An antibody approaching this site on a glutaredoxin from Bacillaceae faced a problem of mixed chemistry. Greasy side chains, exposed backbone and positively charged arginines and lysines lay close together, so any binder had to cover nonpolar surface while finding partners for the polar groups it buried. All structures and binding effects described here were computed, not measured.

Target sequence: MKPVSEIIIYTNEQCGFCKQQLDWMRKNGIHYTIKDVKNNEEHRSELIKFGARGTPFTIIKTGSEEHKVLGFNKAKLEKLLL

Starting antibody Fv: VH: EVQLQESGPSLVKPSQTLSLTCSVTGDSITSNDWSWIRKFPGNKLEYMGYIEYDGDAYYHPSLKSRISITRDTSKNQYYLQLNSVTTEDTATYYCARDTYEYWGQGTSVTVSS VL: DIVLTQSPATLSVTPGDSVSLSCRASQSVLLFFHWYQQKSHESPRLLIKYASILASGIPSRFSGSGSGTDFTLSINSVETEDFGMYFCQQIFFYTTTFGGGTKLEIK

Folding the sequences together gives this model.
């Protein structure tokens, strides 16, 4: 399995699941980039191009592969990141 | 161009299982998320659930006990199975790509004795 | 579930009129909100995605506005092909719901 090269999390500050996911990632020492979608039009445009249905929305890049995780799906994040 | 087409029975008896197929051309079902939606008499639309590009399925809570969405990637098809149907399941059933720009033509299903 | 309430239930207009259709959500759906047209015996047609983005192939006389709980679909100078049903949809998180529809009909 190729190593994870980038983790991007599209977030909204009013989102309780976003907070839960970020707390979980910090606890597990996972390095990531936050993209706020409430106040940033460019980040909203990116999210829309992915066809995402809400936040948190996580993009995990491994080499040339790209994995999409909708919501705080702990089991899927553990599978991809741990 | 992406095309979706529903197929299956037009008449199902109460307590039986409704099984529908969505055939997809012009896109791979492993590249997107795919939904089932139904329209009741009286023009009420209900989202039933979807299957993700990686094969995980998610369902509306009101249907969770009797719905299954599966796929066959070799046939580029995904499926709806709805168990224990009643006359209240009479509707037009649509498959759609979760970007919502592509819908099937819809298939009318009547649940009747 | 998030309830979407569309108003009015029916609009009777003459071609050339401009109209606005309303959809209100029972709680915020942020920008995760779509508009559809459905003509008799046809599948839904996506008009506006993410509250305000015109879908591919949709005429510019259609526009959408709003965020959170209040959303509007506007049609500038209605054409004869525009008559039919209009539905709103929220796609917030896993559970999506649709509004009850607004019928746009010729006066």
């Amino acid at each position: 399995m190729k190593p994870v090269s980038e983790i991007i999390i599209y977030t909204n500050e009013q989102c309780g699941f976003c907070k839960q996911q970020l707390d979980w990632m910090r606890k597990n020492g996972i390095h990531y980039t936050i993209k706020d979608v409430k106040n940033n039009e460019e980040h909203r445009s990116e999210l829309i191009k992915f066809g995402a249905r809400g936040t948190p929305f996580t993009i995990i890049k491994t080499g040339s592969e790209e994995h999409k995780v909708l919501g705080f799906n702990k089991a899927k994040l553990e599978k991809l990141l741990l | 161009e992406v095309q979706l087409q529903e197929s299956g029975p037009s008449l199902v008896k109460p307590s039986q299982t409704l099984s529908l197929t969505c055939s997809v051309t012009g896109d791979s079902i492993t590249s997107n998320d795919w939904s089932w939606i139904r329209k009741f008499p009286g023009n009420k639309l209900e989202y039933m659930g979807y299957i993700e590009y990686d094969g995980d399925a998610y369902y509306h809570p009101s249907l969770k006990s009797r719905i299954s969405i599966t796929r066959d990637t070799s046939k580029n098809q995904y499926y709806l199975q709805l168990n224990s149907v009643t006359t209240e399941d009479t509707a037009t059933y649509y498959c759609a790509r979760d970007t919502y720009e592509y819908w099937g033509q819809g298939t009318s299903v009547t649940v009747s004795s | 579930d998030i309830v979407l309430t569309q108003s009015p239930a029916t609009l009777s207009v003459t071609p050339g009129d401009s109209v606005s259709l309303s959809c209100r959500a029972s709680q915020s759906v942020l920008l995760f909100f779509h508009w559809y047209q459905q003509k008799s015996h046809e599948s839904p047609r996506l008009l506006i995605k993410y509250a305000s983005i015109l879908a591919s192939g949709i005429p510019s006389r259609f526009s959408g506005s709003g965020s959170g709980t209040d959303f509007t679909l506007s049609i500038n100078s209605v054409e004869t092909e525009d008559f039919g049903m209009y539905f709103c949809q929220q796609i917030f998180f896993y559970t999506t719901t649709f509004g009850g529809g607004t019928k746009l009909e010729i006066k």

Residues were numbered sequentially along each chain, not by an antibody scheme. HC and LC mark the binder's heavy and light chains, and residues without either label belong to the target.

In the starting model, the LC lay against a helix bearing Arg44, Leu47 and Ile48. Both chains met Arg53 in the following loop, and the HC also reached Lys68, Asn73 and Lys76. Each mutant was compared with the template, meaning the best design up to that point.

## Mutant 1: LC L31D

LC Leu31, in CDR-L1, rested against Arg44. The L31D mutant was predicted to engage the target far less strongly than the template did. No reliable pose emerged, so its contacts could not be read. Aspartate might seem a natural partner for arginine, but the leucine had probably been supplying useful nonpolar contact.

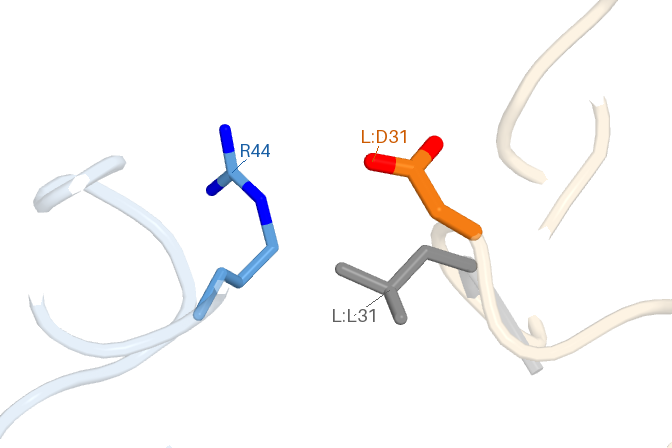
LC L31D beside Arg44, with the old side chain in gray, the new one in orange and target residues in blue, as in every close-up. In every panel, a dashed line is a polar contact in that particular model; only those that persist from model to model count as bonds in the text.

## Mutant 2: LC L31F

The same LC leucine facing Arg44 was replaced by phenylalanine. Following L31F, the binder was expected to bind more strongly. The ring kept the contact with Arg44 and also reached Val37, Leu47 and Ile48, apparently covering a hydrophobic patch that leucine was too small to span. This mutant became the template.

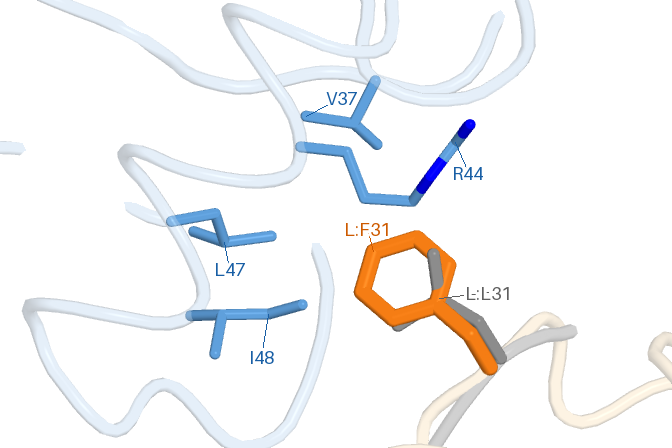
LC L31F with Val37, Arg44, Leu47 and Ile48.

## Mutant 3: HC Y53K

HC Tyr53, in CDR-H2, hydrogen-bonded to the backbone of Lys68. With Y53K applied, predicted binding went down. The new lysine found no lasting partner, LC Tyr94 lost its packing against Leu70, and LC Phe32 shifted from Ala52 to Thr55. Trading a hydrogen bond for a positive charge near a target lysine was probably unfavorable. The template was retained.

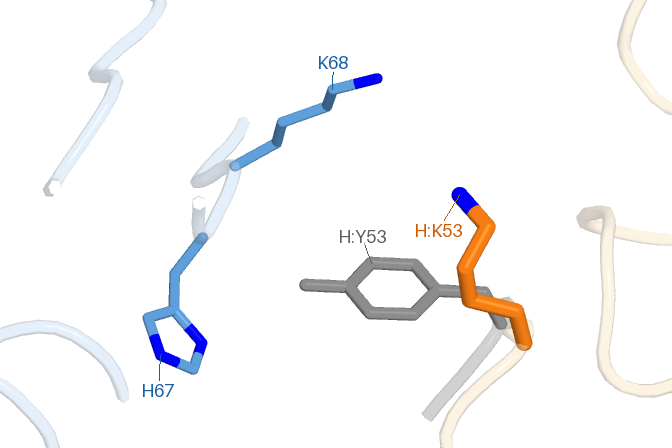
HC Y53K near His67 and Lys68.

## Mutant 4: LC F93G

LC Phe93, in CDR-L3, touched Phe17, Gly54 and Thr55, while its backbone hydrogen-bonded to Arg53. The modelled effect of F93G was to strengthen binding. Glycine gave up the side-chain packing but preserved the backbone bonds. The contacts alone did not explain the gain, though removing the ring may have relieved crowding or let the loop settle. F93G joined L31F in the template.

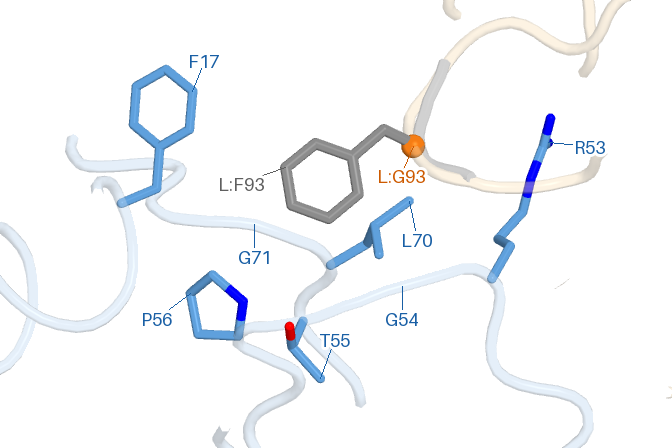
LC F93G with Phe17, Arg53, Gly54, Thr55, Pro56, Leu70 and Gly71.

## Mutant 5: LC Y50V

LC Tyr50, in CDR-L2, leaned on Ile48 and hydrogen-bonded to the Ala52 backbone. The Y50V mutant engaged the target far less strongly in the prediction. Valine still touched Ile48 but could not make the hydrogen bond. LC Phe31 lost Leu47 and LC Ile53 lost Ile48, although HC Tyr100 gained a hydrogen bond to Arg53. The tyrosine seemed to anchor its neighbors as well as itself, and it stayed.

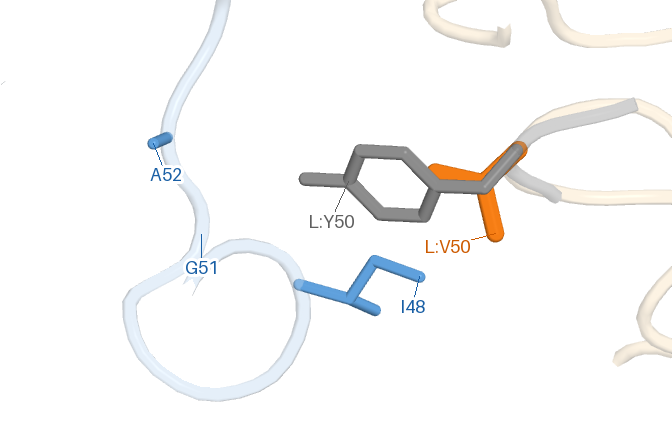
LC Y50V with Ile48, Gly51 and Ala52.

## Mutant 6: LC L30R

LC Leu30, in CDR-L1, lay against Asn12. After L30R, the binder was predicted to bind about as strongly as before. Arginine made the same contact, suggesting a position exposed enough to accept a charge without profiting from it. The template kept its leucine.

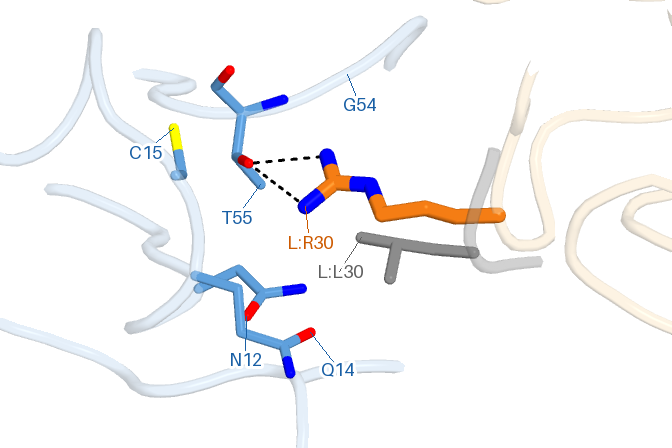
LC L30R with Asn12, Gln14, Cys15, Gly54 and Thr55.

## Mutant 7: LC I91E

LC Ile91, in CDR-L3, sat against Arg53. When I91E was applied, computed binding fell sharply. Glutamate kept the contact and even formed a salt bridge with Arg53. A charge must shed water to enter an interface, and here that cost probably exceeded what the ion pair returned. The substitution was dropped.

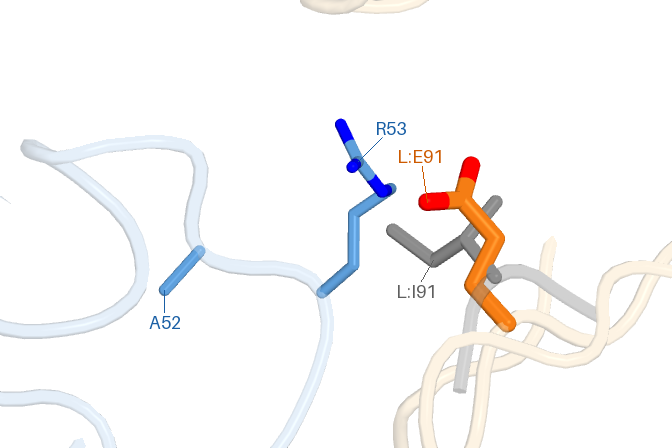
LC I91E with Ala52 and Arg53.

## Mutant 8: HC Y50E

HC Tyr50, in CDR-H2, also bordered Arg53. Y50E left predicted binding roughly as it was. Both the new glutamate and HC Asp33 formed salt bridges with Arg53. Meanwhile, hydrogen bonds from HC Tyr47 to Arg53 and from HC Tyr58 to Asn73 disappeared, as did LC Phe31's contact with Leu47. Gains and losses appeared to cancel, and the template stood.

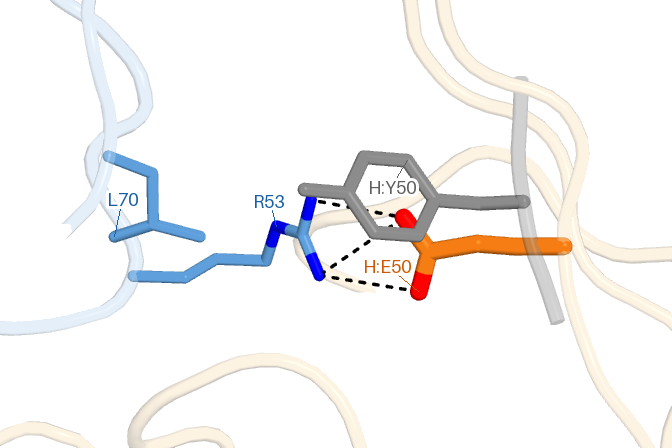
HC Y50E with Arg53 and Leu70.

## Mutant 9: LC Y50N

LC Tyr50, which linked Ile48 and the Ala52 backbone, was changed to asparagine. The Y50N mutant was predicted to engage the target less strongly than the template. It touched Ile48 but made no bond to Ala52, and LC Phe31 again lost Leu47. The penalty was milder than with valine, but polarity evidently could not make up for tyrosine's reach. Tyrosine was kept.

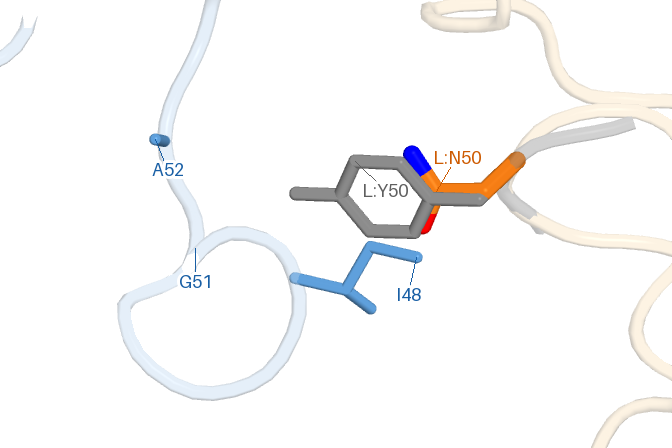
LC Y50N with Ile48, Gly51 and Ala52.

## Mutant 10: LC F32E

LC Phe32, in CDR-L1, nestled against Leu47, Ala52, Arg53 and Gly54. Following F32E, the binder was expected to bind far more weakly. The model gave no trustworthy arrangement of the complex. Despite the nearby arginine, a carboxylate was probably a poor replacement for a ring covering nonpolar surface and backbone. The template was unchanged.

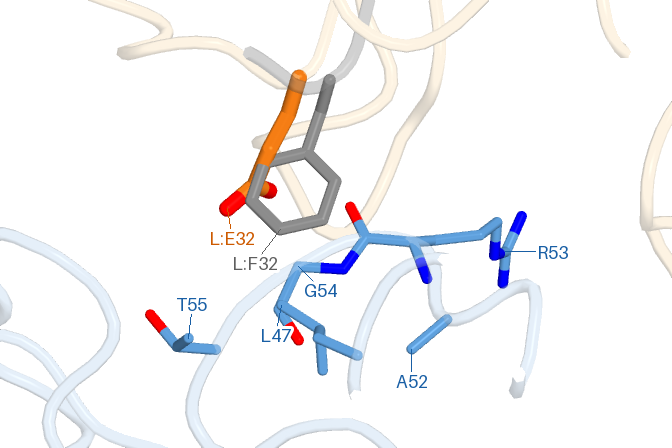
LC F32E with Leu47, Ala52, Arg53, Gly54 and Thr55.

## Mutant 11: LC F31D

The template's LC Phe31 spanned Val37, Arg44, Leu47 and Ile48. With F31D applied, predicted binding declined. This time aspartate formed a salt bridge with Arg44, but the hydrophobic contacts were gone. Together with L31D and L31F, this suggested that covering the patch mattered more than pairing the charge. Phenylalanine remained.

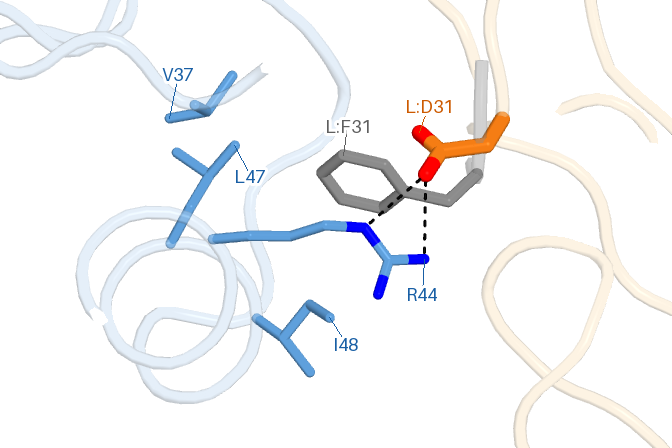
LC F31D with Val37, Arg44, Leu47 and Ile48.

## Mutant 12: HC Y50H

HC Tyr50, still alongside Arg53, was exchanged for histidine. The computed effect of Y50H was to weaken binding. Histidine hydrogen-bonded to Arg53, but HC Tyr47 lost its own bond to that residue and LC Phe31 lost Leu47. Glutamate had suffered similar losses, and histidine perhaps fared worse because it brought no compensating salt bridges. It was not adopted.

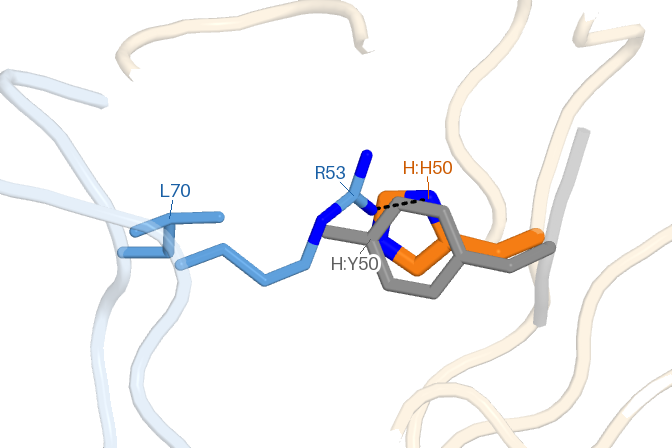
HC Y50H with Arg53 and Leu70.

## Mutant 13: LC T96S

LC Thr96, in CDR-L3, only grazed Arg53. The T96S mutant was predicted to engage the target more strongly than the template did. Serine's own contact was just as slight, but the backbone of neighboring LC Thr95 gained a hydrogen bond to Arg53. Removing a methyl group may have let the loop adjust around the arginine. T96S entered the template alongside L31F and F93G.

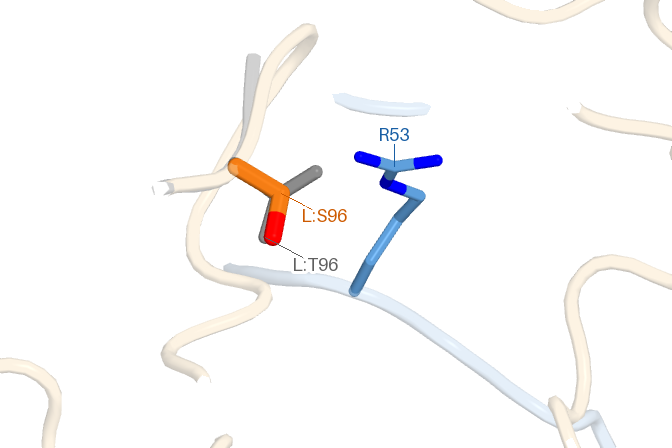
LC T96S beside Arg53.

## Mutant 14: LC F32L

LC Phe32, covering Leu47 and the loop from Ala52 to Gly54, was replaced by leucine. After F32L, the binder was modelled as binding far more weakly. Leucine merely brushed the loop, LC Phe31 lost Leu47, and LC Tyr50 lost its bond to Ala52. Hydrophobicity alone seemed insufficient without the broad, flat ring, so the template was retained.

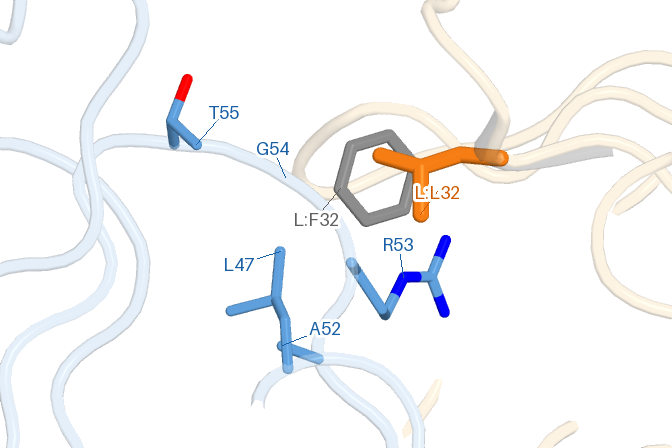
LC F32L with Leu47, Ala52, Arg53, Gly54 and Thr55.

## Mutant 15: HC D98I

HC Asp98, in CDR-H3, formed a salt bridge with Arg53. When D98I was applied, expected binding went down. Isoleucine pressed against the arginine without pairing its charge. The cause could have been the missing bridge or the arrival of nonpolar bulk beside a charged group, and this mutant alone could not separate them. Aspartate stayed.

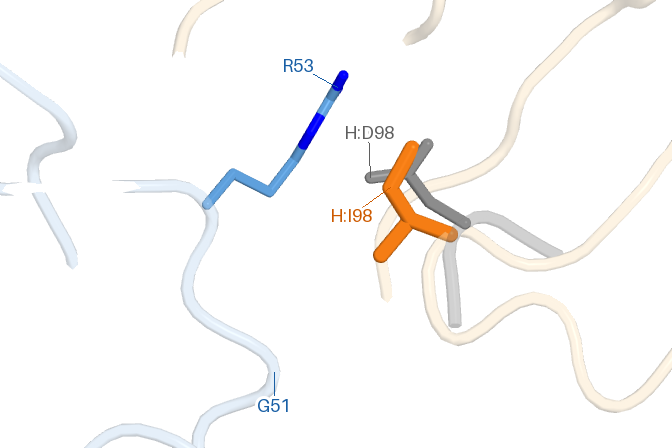
HC D98I with Gly51 and Arg53.

## Mutant 16: LC F32I

LC Phe32, the ring against Leu47, Ala52, Arg53 and Gly54, was changed to isoleucine. F32I weakened predicted binding, though less severely than F32L. Isoleucine held on to Arg53 and Gly54 but missed Leu47 and Ala52, and LC Phe31 lost Val37. Its firmer contact with the loop may explain its edge over leucine, but the template kept phenylalanine.

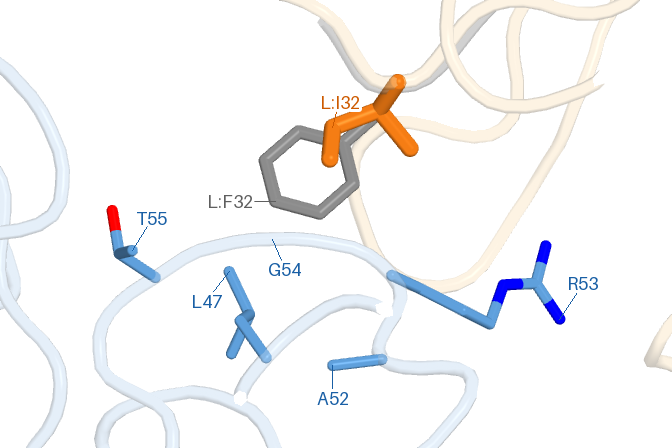
LC F32I with Leu47, Ala52, Arg53, Gly54 and Thr55.

## Mutant 17: HC D98G

HC Asp98, the salt-bridge partner of Arg53, was reduced to glycine. The D98G mutant was predicted to engage the target about as strongly as the template. Glycine made no persistent contact, so the bridge apparently contributed little on balance. By inference, isoleucine's penalty had come mainly from its bulky, nonpolar side chain. The template was unchanged.

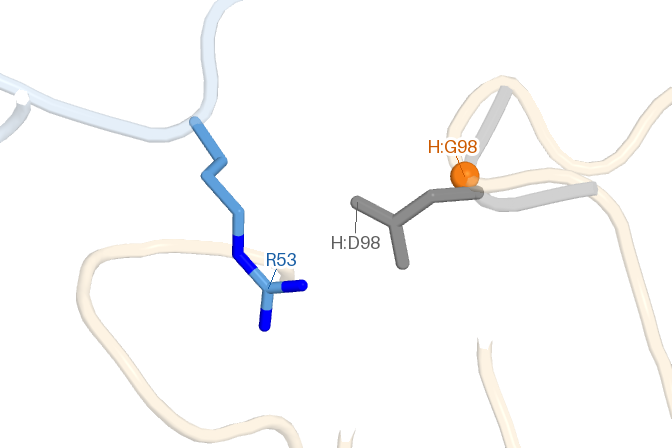
HC D98G beside Arg53.

## What the predictions favored

The best design overall carried LC L31F, F93G and T96S, with the HC unaltered. It had a confidently modelled interface and was predicted to bind far better than the starting antibody.

Final design: VH: EVQLQESGPSLVKPSQTLSLTCSVTGDSITSNDWSWIRKFPGNKLEYMGYIEYDGDAYYHPSLKSRISITRDTSKNQYYLQLNSVTTEDTATYYCARDTYEYWGQGTSVTVSS VL: DIVLTQSPATLSVTPGDSVSLSCRASQSVLFFFHWYQQKSHESPRLLIKYASILASGIPSRFSGSGSGTDFTLSINSVETEDFGMYFCQQIFGYTSTFGGGTKLEIK

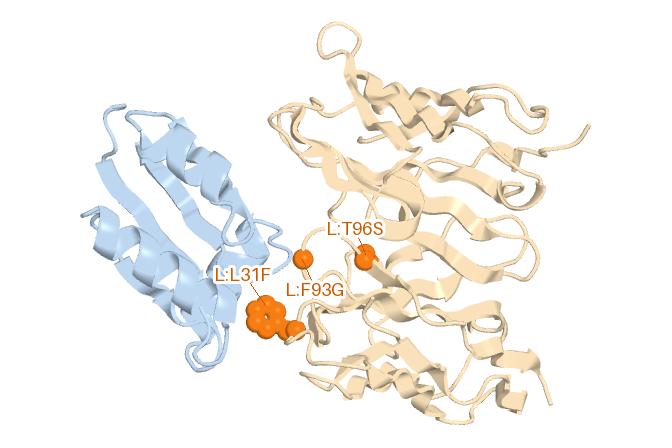
The final complex, with the target in pale blue, the binder in pale orange and the side chains that differ from the start as orange spheres.

The predictions favored aromatic cover for the target's helix and adjoining loop. That meant phenylalanine at LC 31 over Val37, Arg44, Leu47 and Ile48, phenylalanine at LC 32 across Leu47 and the Ala52 to Gly54 stretch, and tyrosine at LC 50 to reach the Ala52 backbone. Every smaller replacement tried for these rings lowered predicted binding.

Around Arg53, the models preferred glycine at LC 93 and serine at LC 96, with the CDR-L3 backbone supplying hydrogen bonds. They also preferred isoleucine to glutamate at LC 91, and tyrosine to lysine at HC 53 beside Lys68. In the final model, HC Glu52, Asp54 and Asp56 paired with Lys76, although their importance was never tested.

LC 30 tolerated arginine, HC 50 glutamate and HC 98 glycine, whereas histidine at HC 50 and isoleucine at HC 98 were disfavored. Above all, the predictions argued against trading packing for acidic side chains simply because an arginine was nearby. No such substitution improved computed binding, even when the salt bridge formed.